The target is a bacterial ABM domain-containing protein.

Target sequence: MSVMVSLELPAKPECLSEFLDVMREALVDTRAYEGCEKVETFVEESTGSVLLVELWETAAHQQAYMKWRMETGLMDAIGGFLSGAPVTRTFSIKSDV

Starting minibinder sequence: NALKAALEALGIRVYSPRATEVVAAIAANQLFAVYKERRELLRKGELDDDGRRMLRRKVEKTFRNIATVLANNPGARELLMRMLAEKIRAQ

Predicted starting complex, target first:
């Protein structure tokens, strides 16, 4: 079953531009990962918080991707740009609505 | 920044030193994970035909993952090579 995953990344405002440059390069890998259908990046301008909206073929595909990211240290690498913990939510897609 | 925009029009990414280091570290971590897996298979005596085929697929995937990033970020490529050498030396 296809899913939408949102990932909120609360970037420090003074780091936002550098963080987005890093994410631009990191998301190349995300878009190429098996089962990834789309990734869009949004910025809440009032806070500098970054929201990734990801579409995945199945929840299992996204879970495998996330495991790979944890094993290869993405969050450790970007943690210094963030003011707080990332928040992840997973949604079923209801195309008949 | 006009200089950054001009270089990006030519396909060259100009990031801050901090951003460049993080991009390189992400790529170095991916390559190092493949290196560790090869060492573990060798240590276990599992680098047979099946183990080599699996590792080749992971190597190819890792190269695809980083190829576009490194093609556009020459500063990150140099840092990647140093970071990878350091990680291997620390093993």

All structures and binding effects described here are computed rather than measured.

The first candidate changes binder Tyr15 to His and Arg18 to Asn. Tyr15 lies against target Asp21 and Glu25 and hydrogen-bonds to Arg24 and Glu25. Arg18 rests on target Glu18 and Phe81, forming a salt bridge with the former and a hydrogen bond to the Gly80 backbone. The pair is predicted to impair binding severely, and no reliable pose emerges. Shortening both side chains and removing a charge probably weakens this polar network. The starting design remains the template, the best design so far.

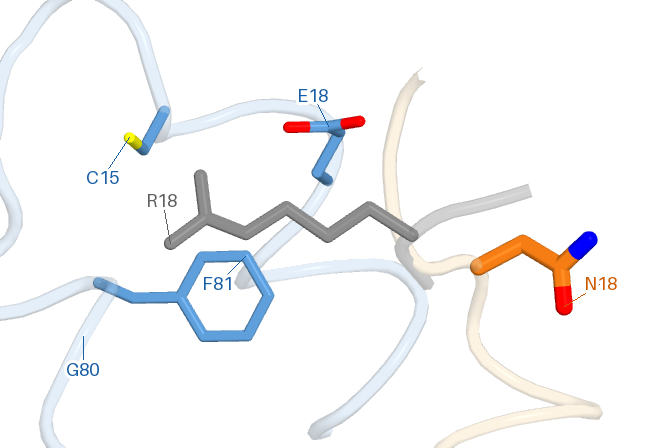
Arg18 to Asn, overlaid on the earlier pose near target Glu18, Gly80 and Phe81, with the old side chain gray, the new one orange and target residues blue. Here and below, any dashes link polar atoms that lie close in one sampled model; only those that persist from model to model count as bonds in the text.

Next, binder Val22 changes to Asp and Gln30 to Glu, both in helix 2. The valine nestles against target Val22, Ala77 and Phe81, while Gln30 hydrogen-bonds to target Asp29 and touches Trp68 and Thr72. The modelled interface deteriorates sharply, leaving no dependable placement. One carboxylate would face a hydrophobic patch and the other an acidic residue, so either could be responsible.

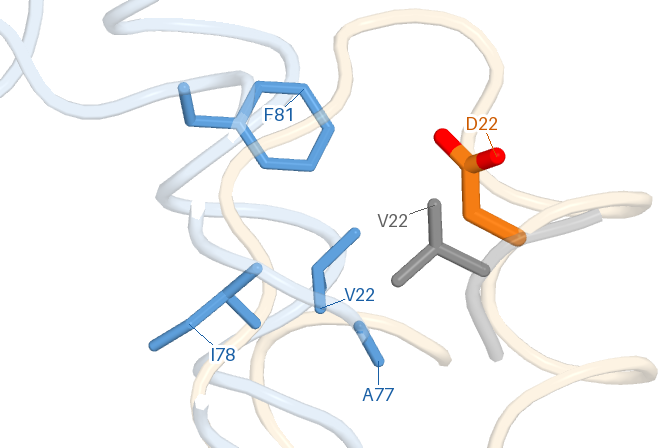
Val22 to Asp, overlaid on the earlier pose beside target Val22, Ala77, Ile78 and Phe81.

Another candidate combines Gln30 to Asn, at the same site by target Asp29, with Asp49 to Glu, at a helix 3 position lacking any steady target contact. It outperforms the template in silico and replaces it. Asn30 keeps the Asp29 hydrogen bond and Trp68 contact but leaves Thr72, and Glu49 stays off the interface. Binder Asn65 gains a hydrogen bond to Asp29 and touches Val28, although some other contacts lapse. The shorter amide may fit better, but neither mutation is tested alone.

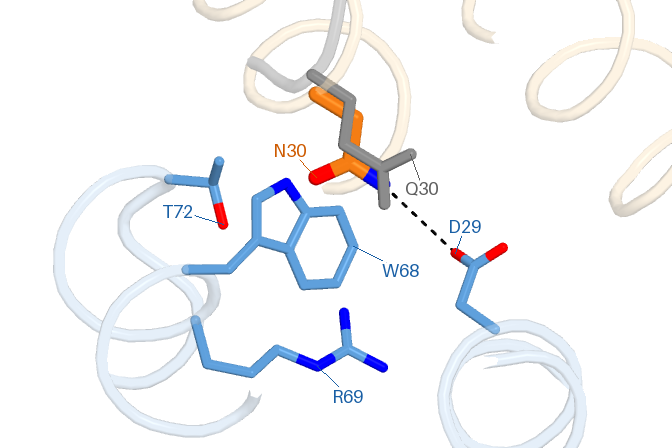
Gln30 to Asn with target Asp29, Trp68, Arg69 and Thr72.

On this template, Arg13 changes to Tyr and Asn65 to Tyr. Binder Arg13, in a loop, leans on the like-charged target Arg24; Asn65, in helix 3, touches target Val28 and hydrogen-bonds to Asp29. Predicted binding is essentially unchanged, and the template stays. Tyr13 still rests on Arg24, and Tyr65 lies against Asp29 without the hydrogen bond. Relief of charge repulsion may offset the lost bond.

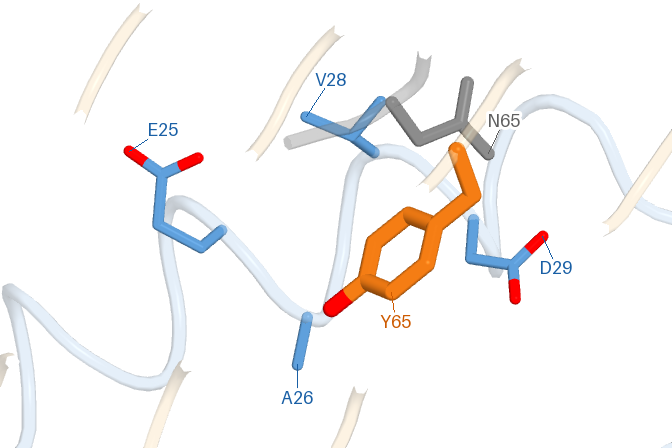
Asn65 to Tyr near target Glu25, Ala26, Val28 and Asp29.

Arg13 to Leu is then paired with Arg18 to Gln, replacing the binder residues that meet target Arg24 and the Glu18, Gly80 and Phe81 site, respectively. This candidate underperforms by a wide margin in silico and has no convincing pose. Neutral glutamine cannot form the Glu18 salt bridge, a plausible cause, though Leu13 may contribute.

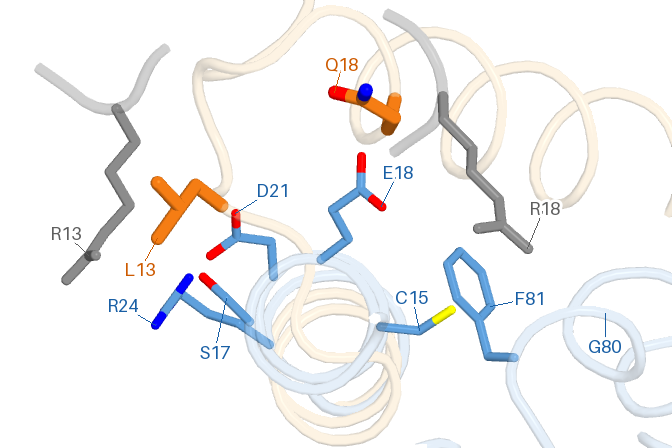
Arg18 to Gln and Arg13 to Leu, overlaid on the earlier pose near target Glu18, Arg24, Gly80 and Phe81.

Binder Ala27, a helix 2 residue with no steady target contact, changes to Lys. The mutation is predicted to impair binding greatly, and the complex cannot be modelled with confidence. No lost contact of the alanine explains this; a long side chain may be hard to accommodate next to binder Ile26 and Asn30.

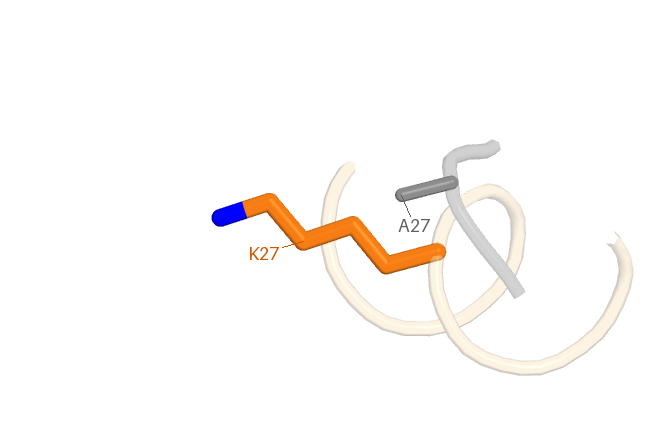
Ala27 to Lys, with no target residue close enough to be drawn.

The next mutation is Val23 to Pro, where the binder valine touches target Val22 and Glu25. The modelled interface deteriorates markedly, with no trustworthy pose. Proline lacks the backbone amide hydrogen used in helical bonding, so it probably distorts helix 2, which carries much of the interface.

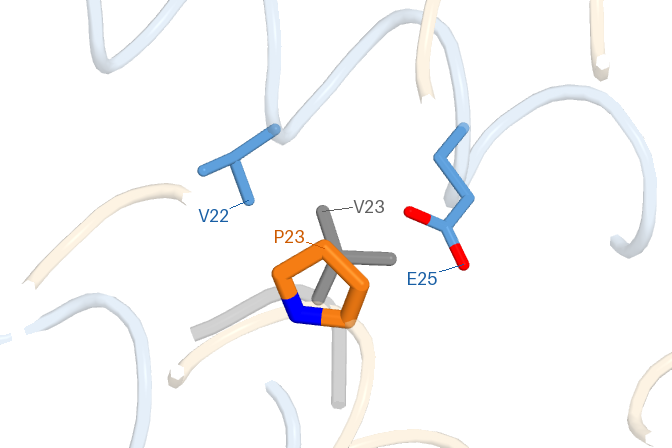
Val23 to Pro with target Val22 and Glu25.

A further candidate carries Arg13 to Gln and Ala19 to Lys. Binder Arg13 sits against target Arg24, and Ala19 only grazes target Glu18, Asp21 and Val22. The combination falls far short of the template in silico. Gln13 makes no steady contact, whereas Lys19 forms a salt bridge with Glu25, a backbone hydrogen bond to Glu18 and contacts with Asp21 and Val22. Binder Tyr15, however, loses its hydrogen bonds and its contact with Asp21, suggesting that the lysine intrudes on a more valuable interaction.

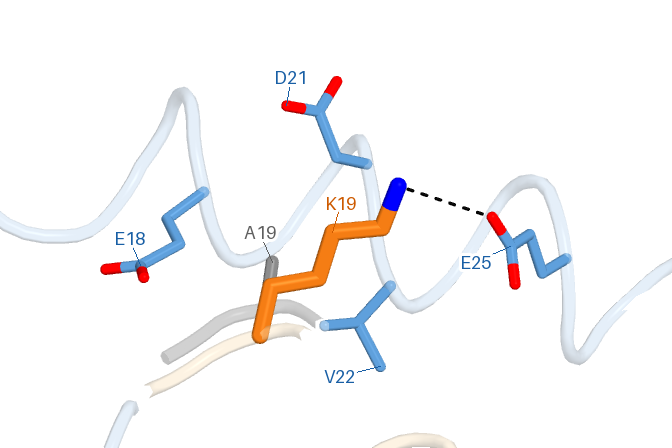
Ala19 to Lys among target Glu18, Asp21, Val22 and Glu25.

Tyr15 to Phe is tested together with Asn29 to Arg. Binder Tyr15 hydrogen-bonds to target Arg24 and Glu25, and Asn29 touches target Thr72 and bonds to its backbone. A large loss of binding is predicted, and no credible pose is found. Phenylalanine lacks the hydroxyl, and arginine may be too long for the close backbone contact; the two effects cannot be separated.

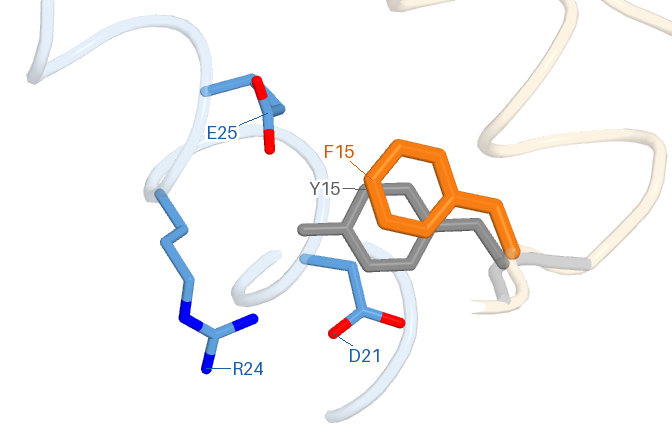
Tyr15 to Phe with target Asp21, Arg24 and Glu25.

Binder Asn72, in helix 3 and without a steady target contact, changes to Arg. This mutation is predicted to improve binding, and the candidate becomes the template. Arg72 forms a salt bridge with target Glu25. Nearby, binder Thr68 and Val69 settle against Val28 and Asn73 hydrogen-bonds to Glu25, while Arg13 no longer rests on Arg24. The arginine's reach and charge probably let it engage Glu25 without displacing Tyr15.

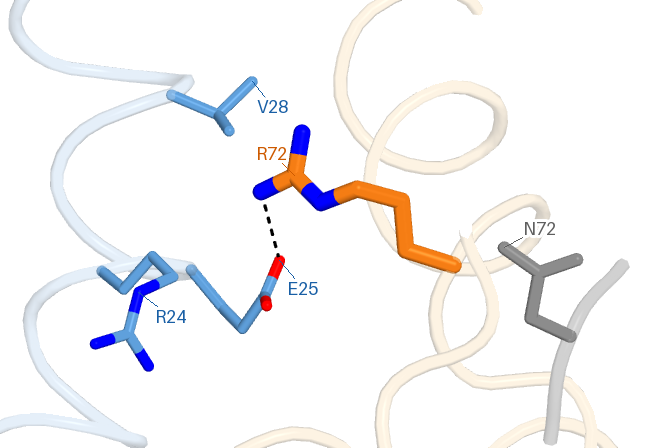
Asn72 to Arg near target Arg24, Glu25 and Val28, with the old binder overlaid on the new pose.

Two adjacent binder loop residues change next, Tyr15 to Lys and Ser16 to Tyr. Tyr15 occupies the site formed by target Asp21, Arg24 and Glu25, and Ser16 hydrogen-bonds to target Glu18. The modelled interface deteriorates drastically. The binder shifts: Tyr16 lies on Gly80, Lys15 scarcely reaches it, and Arg18 loses its Glu18 salt bridge. New contacts between the binder's N terminus and target Thr72, Gly73 and Asp76 do not compensate, suggesting that the original loop helps set the binding orientation.

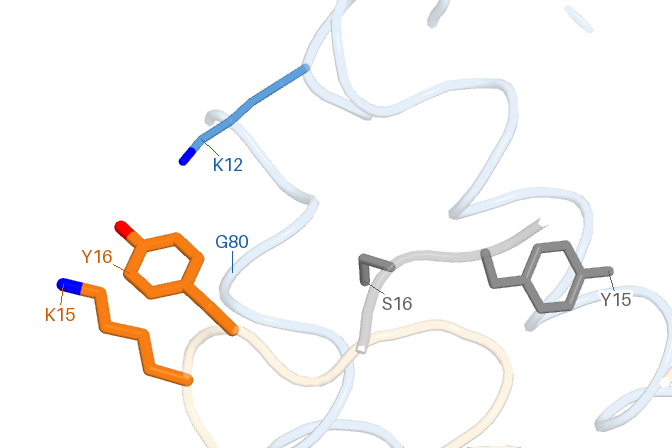
Tyr15 to Lys and Ser16 to Tyr near target Lys12 and Gly80, with the old binder overlaid on the new pose.

Ala27 to Lys is tested on the Arg72 template, where the alanine still has no steady target partner. The candidate underperforms heavily in silico. Lys27 makes a salt bridge with target Asp29 and a hydrogen bond to the Glu25 backbone, but binder Val69 comes away from Val28 and Asn73 no longer rests on Glu25. Both results with this lysine are consistent with its bulk disturbing the surrounding fit.

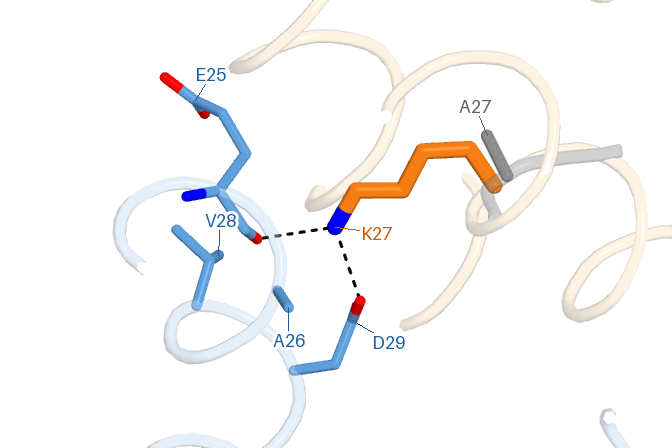
Ala27 to Lys with target Glu25, Ala26, Val28 and Asp29.

The following candidate joins Tyr15 to His with Arg72 to Lys. Both original binder residues engage target Glu25, the tyrosine by a hydrogen bond and the arginine by a salt bridge. The mutations are predicted to impair binding substantially. His15 hydrogen-bonds to Asp21 and Glu25 but not Arg24, and Lys72 has no steady contact. Positive charge alone therefore seems insufficient for the bridge, which may need arginine's longer reach and broader guanidinium group.

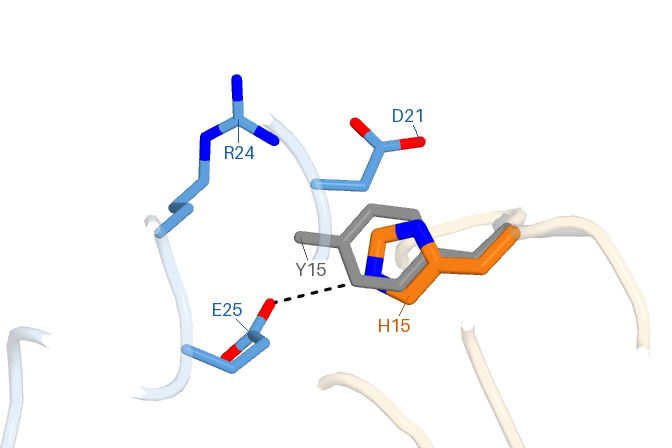
Tyr15 to His with target Asp21, Arg24 and Glu25.

In binder helix 3, Thr68 changes to Val and Arg72 to Glu. Thr68 touches target Val28, and Arg72 pairs with target Glu25. The modelled interface deteriorates severely. Neither new residue holds a target contact, and binder Arg18 loses its packing on Glu18 and its bond to Gly80, while Lys4 picks up a salt bridge with Asp21. Repulsion between Glu72 and Glu25 is a likely factor, although the role of Val68 is unresolved.

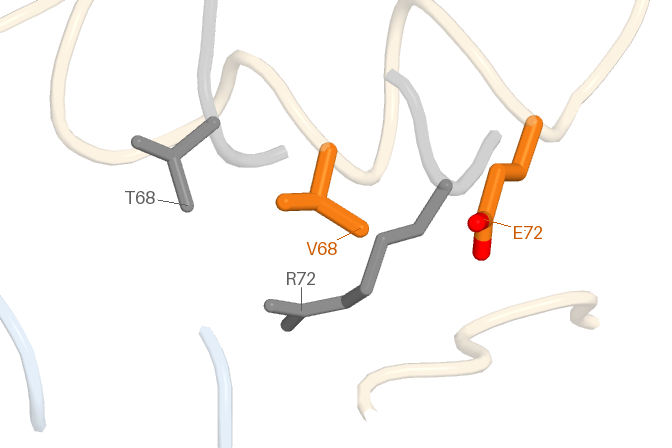
Arg72 to Glu and Thr68 to Val, with the old binder overlaid on the new pose and no target residue close enough to be drawn.

Arg13 to Lys is combined with Lys61 to Tyr. In the current template, binder Arg13 lies near target Arg24 and forms a salt bridge with Glu25, while Lys61 just brushes target Tyr33. The candidate underperforms in silico. Lys13 pairs with Asp21 instead, and Tyr61 only skims Ala32. The exchange of acidic partners may be unfavorable, and the aromatic ring finds little to pack against.

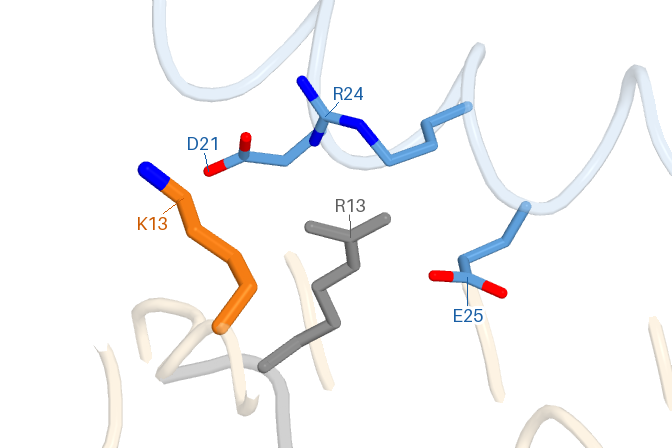
Arg13 to Lys with target Asp21, Arg24 and Glu25.

Binder Leu10 changes to Arg in helix 1, and Phe63 to Met in helix 3. Neither original residue has a steady target contact. The modelled interface improves, and this candidate is adopted as the template. The new residues also stay clear of the target, and binder Asn73 loses its packing on Glu25. The contacts do not explain the gain, which might arise from the binder's internal packing or overall charge.

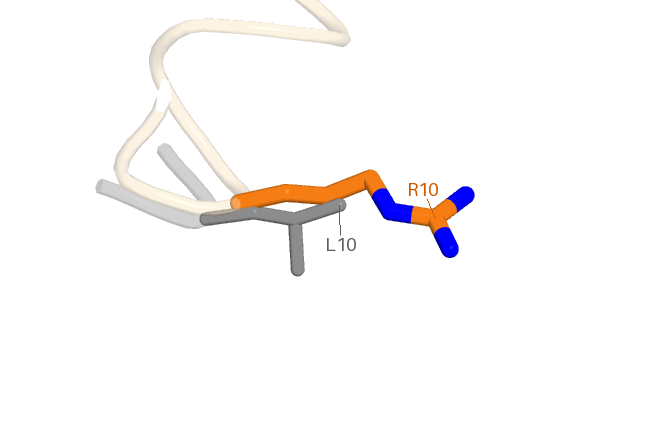
Leu10 to Arg, with no target residue close enough to be drawn.

Tyr15 to His is next paired with Lys61 to Leu. Binder Tyr15 retains its hydrogen bonds to target Arg24 and Glu25 in this template, and Lys61 lightly touches target Ala32, Tyr33 and Glu34. The pair is predicted to impair binding. His15 contacts and hydrogen-bonds to Asp21 alone, and Leu61 barely reaches Ala32. As in the other modelled His15 pose, the smaller ring seems unable to bridge Arg24 and Glu25.

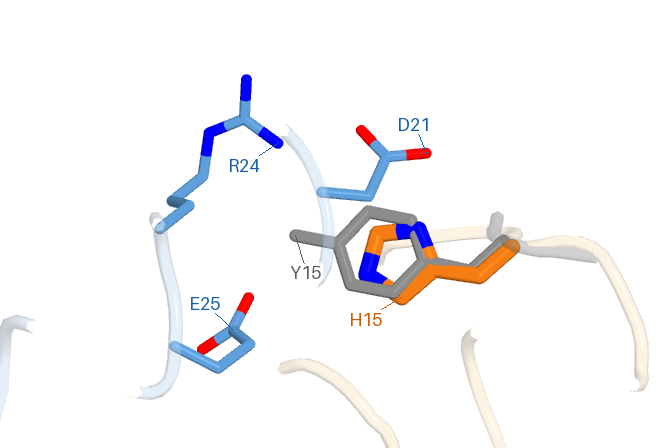
Tyr15 to His beside target Asp21, Arg24 and Glu25.

Asn30 to Gln and Arg72 to Asn restore the starting residues at both positions. Binder Asn30 hydrogen-bonds to target Asp29 and touches Trp68, and Arg72 pairs with target Glu25. This candidate underperforms the template in silico. Gln30 keeps those contacts and regains Thr72, but Asn72 has no steady partner and binder Val69 leaves Val28. Loss of the salt bridge is the likelier cause, given the predicted benefit of Arg72 on its own.

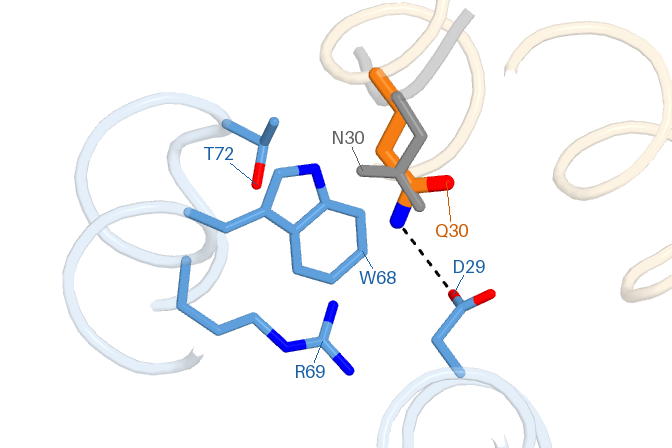
Asn30 to Gln with target Asp29, Trp68, Arg69 and Thr72.

The best design overall carries Leu10 to Arg, Gln30 to Asn, Asp49 to Glu, Phe63 to Met and Asn72 to Arg. It far outperforms the starting design in silico, and its interface is modelled with confidence.

Final sequence: NALKAALEARGIRVYSPRATEVVAAIAANNLFAVYKERRELLRKGELDEDGRRMLRRKVEKTMRNIATVLARNPGARELLMRMLAEKIRAQ

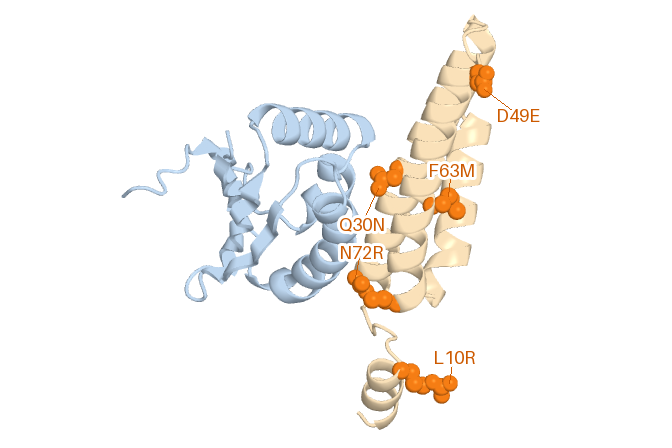
The final complex, with the target pale blue, the binder pale orange and side chains that differ from the start as orange spheres.

For this target, the predictions favor a binder that covers a hydrophobic patch and supplies well-placed partners for the acidic residues beside it. Binder Val22, Val23 and Ile26 provide aliphatic packing against target Val22, Leu74, Ala77 and Phe81, while binder Thr68 and Val69 cover target Val28. Target Glu25 is the polar hub, best served by the hydrogen bonds of binder Tyr15 and Asn73 and the salt bridge from Arg72. Target Glu18 suits a small hydroxyl side chain at binder position 16 and arginine at 18. Short, neutral amides at binder positions 30 and 65 meet target Asp29, and another at 29 meets the Thr72 backbone. Of these, Arg72 has the most direct support, since most other positions are changed only in pairs or not at all.

The predictions disfavor proline at binder position 23, lysine at 27 and, in the combinations tested, replacement of Tyr15 or Arg18, lysine at 19 and acidic residues at 22, 30 or 72. An added salt bridge is expected to help only when the neighboring contacts remain in place.